# Side-chain substitutions in a minibinder against fibroblast growth factor

The target was fibroblast growth factor from *Cyclopterus lumpus*.

Target sequence: LRRDRLRLAEVVSRPRATGGPLGRTGGAQGRHVRSYNHLQGDMRRRKLFSFQKFFLRIDKNGKVNGTKSKDDPLSILEITSVDVGVVAIKGLNSNHYLAISRRGELYGAREFGVDCTLKERIEENGYNTYASAEWRNKKRQMFVGLNVHGKPLRGKKTRRKNTATHFLPIMA

Starting binder sequence: SEIERYFALAENPEDGRSPAYYRDEARQAFLEQTLNPSRSEAERFASLEEIIRRAEAGSPLAQNMIEILLSF

The two are predicted to dock like this:
Amino acid sequence: LRRDRLRLAEVVSRPRATGGPLGRTGGAQGRHVRSYNHLQGDMRRRKLFSFQKFFLRIDKNGKVNGTKSKDDPLSILEITSVDVGVVAIKGLNSNHYLAISRRGELYGAREFGVDCTLKERIEENGYNTYASAEWRNKKRQMFVGLNVHGKPLRGKKTRRKNTATHFLPIMA
Amino acid sequence: SEIERYFALAENPEDGRSPAYYRDEARQAFLEQTLNPSRSEAERFASLEEIIRRAEAGSPLAQNMIEILLSF
Repeated sequence: LRRDRLRLAEVVSRPRATGGPLGRTGGAQGRHVRSYNHLQGDMRRRKLFSFQKFFLRIDKNGKVNGTKSKDDPLSILEITSVDVGVVAIKGLNSNHYLAISRRGELYGAREFGVDCTLKERIEENGYNTYASAEWRNKKRQMFVGLNVHGKPLRGKKTRRKNTATHFLPIMA
Repeated sequence: SEIERYFALAENPEDGRSPAYYRDEARQAFLEQTLNPSRSEAERFASLEEIIRRAEAGSPLAQNMIEILLSF
């Protein structure tokens, strides 16, 4: 950690535009947003940064994978609460929902449906997991996951404690 | 502080929102406080020093913040 101080100082001192995500006043105002609709307080625009350092992306053909690019517009996601602890995640630029099928396939769905409901939970390491709210493999939950190459894991191969299923939401 | 309040809400939510929701809000508030160009450089570095202190004290949230900052 102390070995990283020069790198961290460079990141903090780097010039940034005031209108970007990190300079947007809306981010600071979102702490106590009271609006005409309770749903506004539960909507978050984020990238999902995996433990393996990929940003989760959903393309316009419904393919889900990971990218190392910090600027890929297909990694910009809208996370909306649909119940306490249950979210829908939509690729803002692809207009597809992150989905897990009954058989455990990770894909982008053109329309919202039960495949798109995901339980969002904090794990012990501070990362989040996203599990199908509707589908299980027998009695085990199936999770959103990317392997070490940024390719989707099949839900039957996913586990809560496997860091391939761990993501940090960060501002987009 | 505002970021301390979000840490507390992430540990003990008050309004039916999930702990994950508040932890996410805390991360965003931290990043804004540390990186927002409308804040002075002194304020941004003070925020960085505080998160380093918390990370060295074992805070998983602060350690995650360091991981995020190093990804920039």

All structures and binding outcomes were computed rather than measured, and are best read as informed guesses.

## D24L, Q28Y and L70Y

The variant carrying D24L, Q28Y and L70Y was predicted to be strongly affinity-lowering, so the starting sequence remained the working design. Binder Asp24 had formed salt bridges with target Arg44 and Arg46, Gln28 had hydrogen-bonded to the target backbone at Pro169 and Met171, and Leu70 had rested against target Asp4, Arg7 and Leu8. Removing the charge at position 24 was a plausible cost, but the variant could not be placed reliably, leaving its contacts unknown.

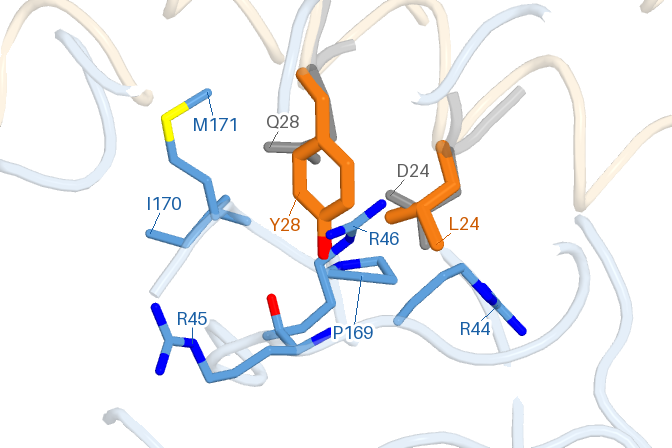
Q28Y and D24L overlaid on the earlier pose, with old side chains gray, new ones orange and target residues, including Arg44, Arg46 and Met171, blue. The close-ups each come from a single predicted structure, whose polar contacts are dashed; the text goes by what most predictions agree on, which may be fewer bonds.

## D24E, P37L and E49N

The predicted result of D24E, P37L and E49N was much poorer binding. No dependable binding arrangement emerged. Binder Pro37 had nestled against target Arg16, Thr18 and Gly23, and binder Glu49 had paired with target Arg5. Lengthening the acid at 24, loosening the proline loop and neutralizing position 49 could each have contributed.

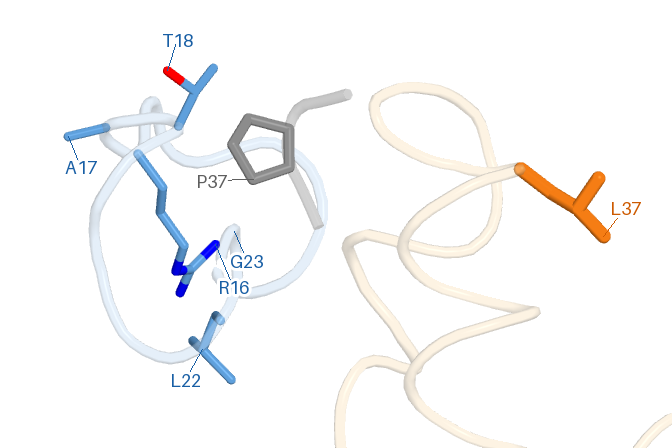
P37L overlaid on the earlier pose, beside target Arg16, Thr18 and Gly23.

## F45L

With F45L, recognition of the target was expected to continue essentially unaltered. In the binder's third helix, leucine retained phenylalanine's contacts with target Ala9 and Val12 but lost target Ser13, which gained a hydrogen bond with binder Glu41. The aromatic ring appeared dispensable, although the substitution was not kept.

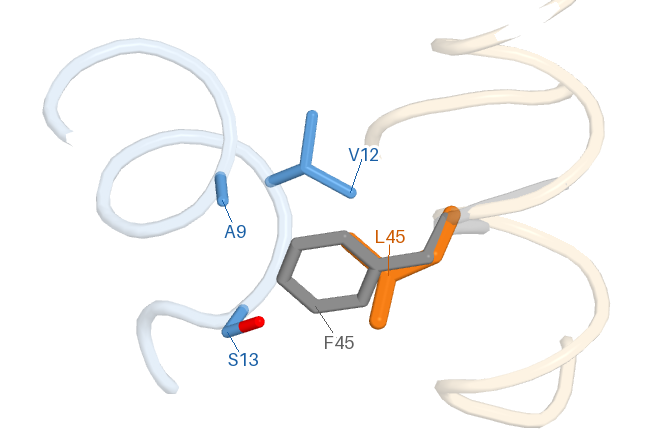
F45L beside target Ala9, Val12 and Ser13.

## E25Q, Q28N and F72L

The modelled interaction of the E25Q, Q28N and F72L variant gained strength over the working design, and all three substitutions were carried forward. In the binder's second helix, Gln25 replaced a salt bridge to target Arg46 with a hydrogen bond. The shorter Asn28 preserved the bonds to the target backbone and also touched target Ile170. At the binder's terminus, Leu72 gave up target Val11 and Leu22 but added a backbone hydrogen bond to target Arg14. A snugger amide at 28 may have helped, though no substitution was tested alone.

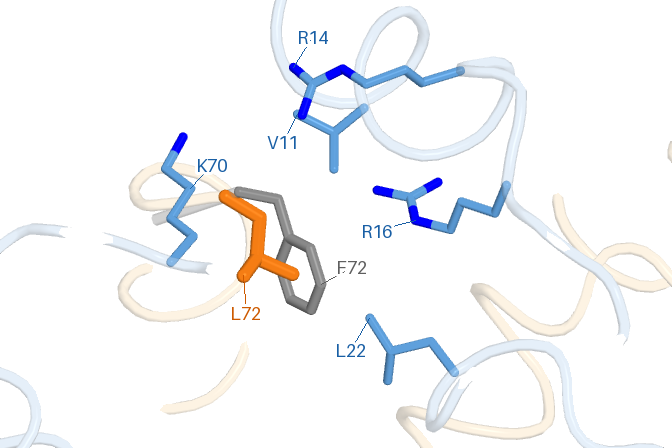
F72L among target Val11, Arg14, Leu22 and Lys70.

## D24E, E32A and E67R

The D24E, E32A and E67R variant was predicted to be sharply affinity-lowering. The binder shifted, and its Glu24 lay against target Ile122 without the former arginine salt bridges. Binder Ala32 lost contact with target Met171, while binder Arg67 exchanged a hydrogen bond to target Tyr127 for contact with Leu168. The salt bridge from binder Arg17 to target Asp42 also vanished, suggesting broadly disrupted charge pairing.

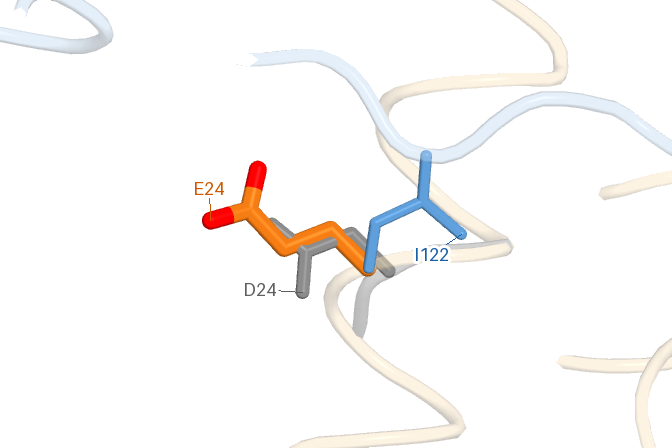
D24E near target Ile122, with the old binder overlaid on the new pose.

## R27M and E49Y

For R27M and E49Y, the computed verdict was far poorer binding. Methionine could not reproduce the hydrogen bond from binder Arg27 to the backbone of target Pro169, nor tyrosine the salt bridge from binder Glu49 to target Arg5. Either loss might have mattered, but there was no trustworthy model of the complex to inspect.

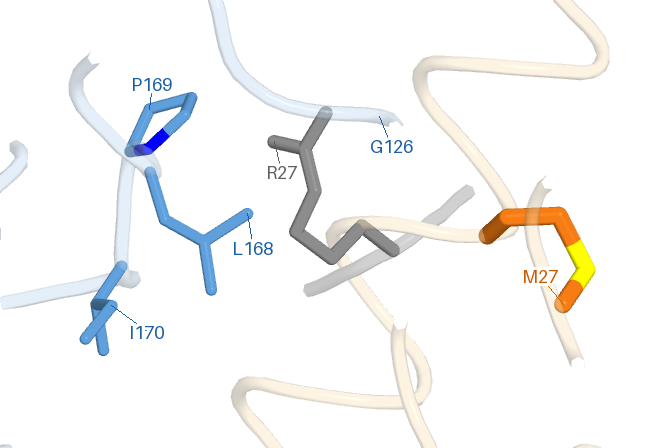
R27M near target Leu168, Pro169 and Ile170.

## A20W, Q25Y and S71W

With A20W, Q25Y and S71W, recognition was expected to deteriorate severely. Binder Trp20 spread across target Glu120, Arg121 and Ile122, and binder Trp71 across target Phe49, Lys53, Phe55 and Lys70. Binder Tyr25 leaned on target Arg44 in place of the hydrogen bond to Arg46. The mostly expanded contacts did not explain so large a decline.

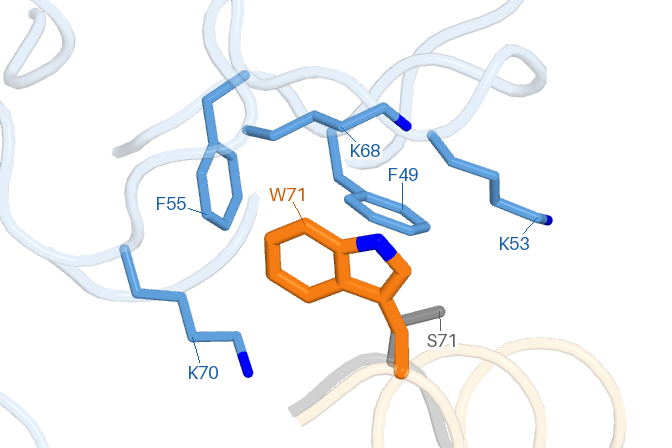
S71W among target Phe49, Lys53, Phe55 and Lys70.

## L61D and I68V

The L61D and I68V variant made a stronger predicted interaction than the working design and replaced it. Both positions lay in the binder's fourth helix. Asp61 only grazed target Gly126, where leucine had made no lasting contact, and Val68 kept target Phe49 and Ile170 while releasing Leu168. Nearby, binder Glu67 traded its hydrogen bond to target Tyr127 for a salt bridge with Lys53. The smaller valine may have let the helix settle differently, or aspartate may have better suited the interface's edge.

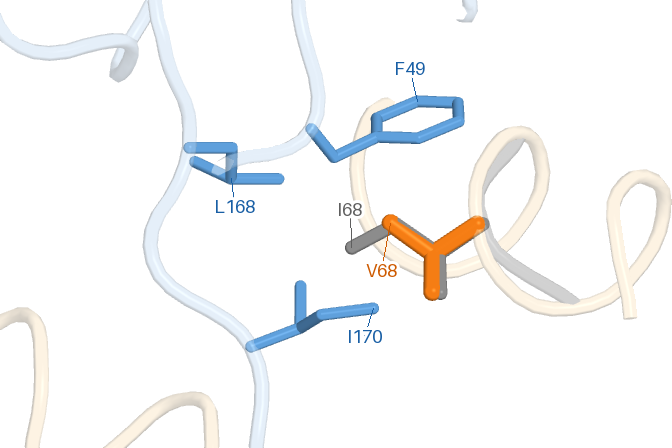
I68V beside target Phe49, Leu168 and Ile170.

## L35I

Variant L35I was predicted to be affinity-preserving and was not adopted. At the end of the binder's second helix, the side chain switched from target Leu22 to Arg16, and binder Leu31 lost target Ile170. This region apparently tolerated modest repacking.

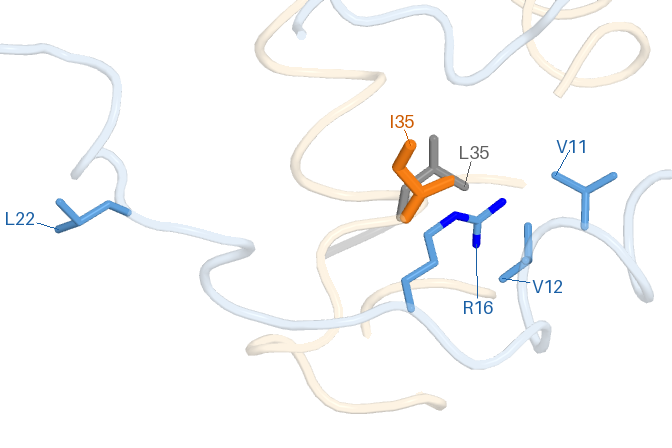
L35I near target Arg16 and Leu22.

## D24H, N28Q and L35I

The prediction for D24H, N28Q and L35I came down to much poorer binding. The binder moved, with His24 meeting target Ile122, Gly126 and Asn128 instead of the arginines. Binder Gln28 retained only the bond to the backbone of target Pro169, and Ile35 touched target Arg16 and Met171. Since L35I alone had been tolerated, suspicion fell on positions 24 and 28.

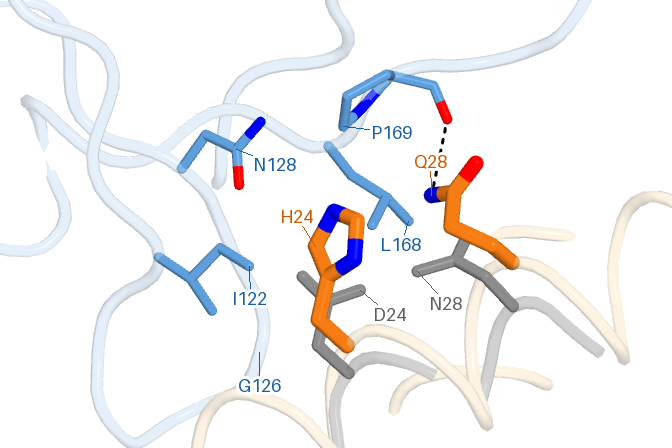
D24H and N28Q near target Ile122, Asn128 and Pro169, with the old binder overlaid on the new pose.

## S18K and D24E

With S18K and D24E, recognition was predicted to deteriorate. Binder Lys18 lost serine's faint contacts with target Gly85 and Glu120. Binder Glu24 kept the arginine salt bridges but left target Pro169, while binder Tyr21 and Gln25 lost their respective contacts with target Arg44 and Arg46. The longer acid may have displaced its neighbors despite conserving charge, although the lysine could also have contributed.

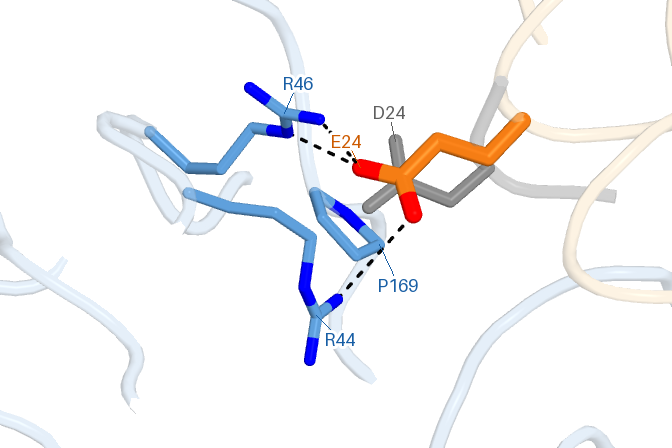
D24E beside target Arg44, Arg46 and Pro169.

## I66L

The modelled interaction of the I66L variant kept about the strength of the working design. Either isomer rested against target Leu8 from the binder's fourth helix, suggesting that branching mattered little here. Isoleucine was retained.

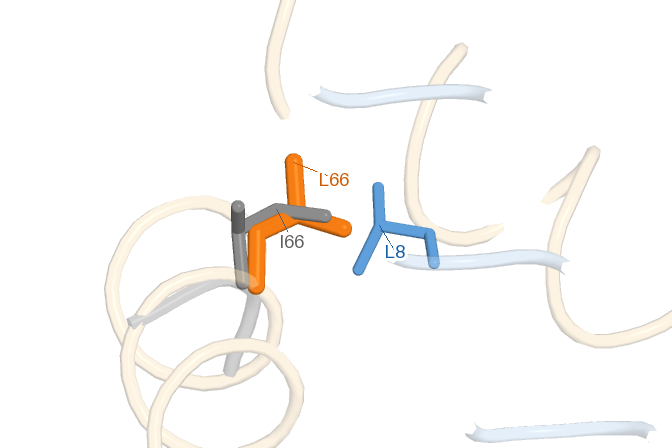
I66L beside target Leu8.

## E32K, L48F and N64Q

The E32K, L48F and N64Q variant was computed to be strongly affinity-lowering. Binder Lys32 left target Met171 to bond with the backbone of target Arg24. Binder Phe48 met target Leu8 and Val12 as leucine had, and binder Gln64 kept its bond to target Asn125 while exchanging Tyr127 for Gly126 and Leu168. Binder Leu31 and Val68 lost target Ile170 and Phe49, respectively, so the larger side chains perhaps disturbed hydrophobic packing elsewhere.

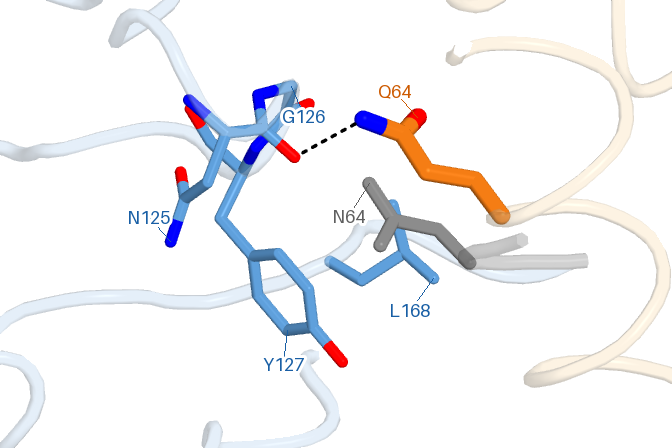
N64Q among target Asn125, Gly126, Tyr127 and Leu168.

## R27F, N28D and L70P

The computed outcome of R27F, N28D and L70P was far poorer binding. Binder Phe27 added contact with target Ile170. Binder Asp28 gained a salt bridge to target Arg46 but forfeited the bonds to the target backbone, plausibly because a carboxylate lacks the amide's hydrogen-bond donor. Binder Pro70 lost target Asp4 and may also have distorted the fourth helix.

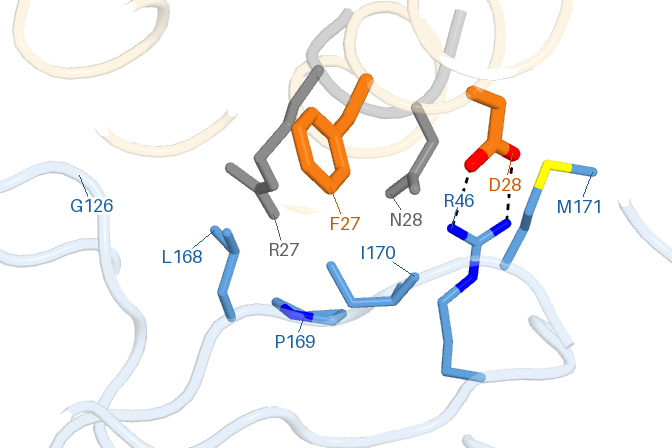
N28D and R27F near target Arg46, Leu168, Pro169 and Met171.

## S18T

With S18T, recognition of the target was predicted to improve, and the substitution entered the working design. In the loop before the binder's second helix, serine had brushed target Gly85 and Glu120, whereas threonine brushed only Gly85. These contacts did not explain the gain, though the branched side chain may have steadied the loop.

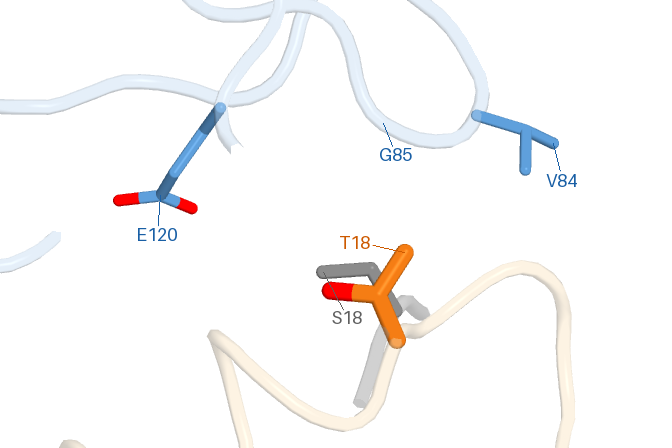
S18T near target Val84, Gly85 and Glu120.

## E41D

The E41D variant roughly matched the working design in predicted strength and was not kept. Glu41, in the binder's third helix, had scarcely reached target Ser13, and aspartate made no persistent contact. There was apparently little to lose.

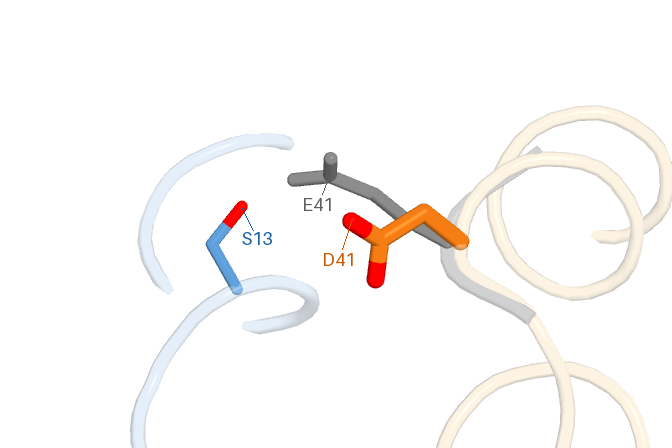
E41D near target Ser13.

## L70K

Variant L70K was predicted to be affinity-preserving, and leucine stayed. Binder Lys70 exchanged packing against target Arg7 and Leu8 for a salt bridge with target Asp4 and a backbone hydrogen bond to Arg7, while binder Asp15 gained contact with target His38. The polar gains may have offset the lost packing.

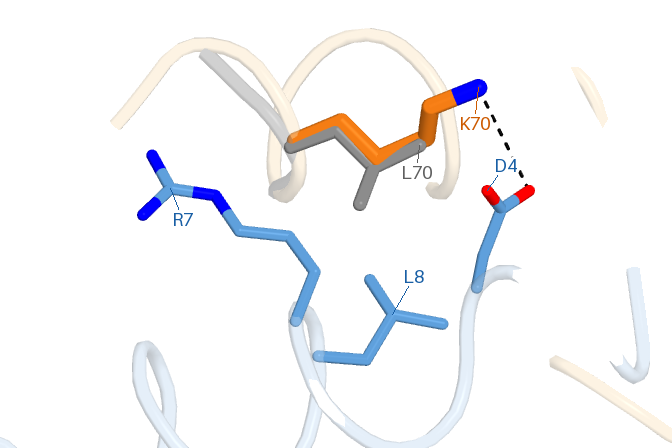
L70K beside target Asp4, Arg7 and Leu8.

## E25Q, Q28N, F72L, L61D, I68V and S18T together

The best design combined these substitutions and was predicted to bind far better than the starting sequence, with a confidently modelled interface.

Final binder sequence: SEIERYFALAENPEDGRTPAYYRDQARNAFLEQTLNPSRSEAERFASLEEIIRRAEAGSPDAQNMIEVLLSL

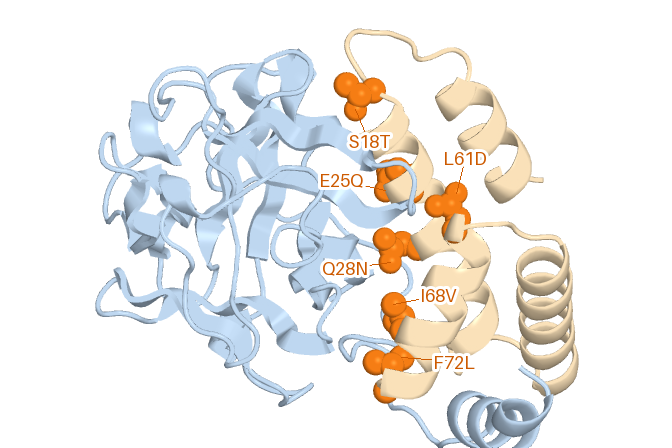
The final complex, with the target pale blue, the binder pale orange and side chains that differ from the start as orange spheres.

The predictions favored short, polar side chains in the binder's second helix: Asp24 to pair with target Arg44 and Arg46, and Asn28 to bond with the target backbone at Pro169 and Met171, supported by binder Gln25. Around them, binder Arg17, Glu49 and Glu67 complemented the charges of target Asp42, Arg5 and Lys53, respectively. Hydrophobic binder residues at 45, 48, 52, 66 and 69 covered the target helix around Leu8 and Val12, while binder Leu31 and Val68 covered the target's Phe49, Ile170 and Met171 patch. Threonine at binder position 18 was the only gain isolated to one substitution.

Conservative changes at binder positions 35, 41, 45 and 66, and lysine at 70, made little predicted difference. The predictions disfavored every variant that replaced Asp24, even with glutamate, as well as those that removed the amide at 28 or the acid at 49, put proline in the fourth helix, or added several bulky aromatics. Those substitutions always came in groups, so their individual costs remained uncertain.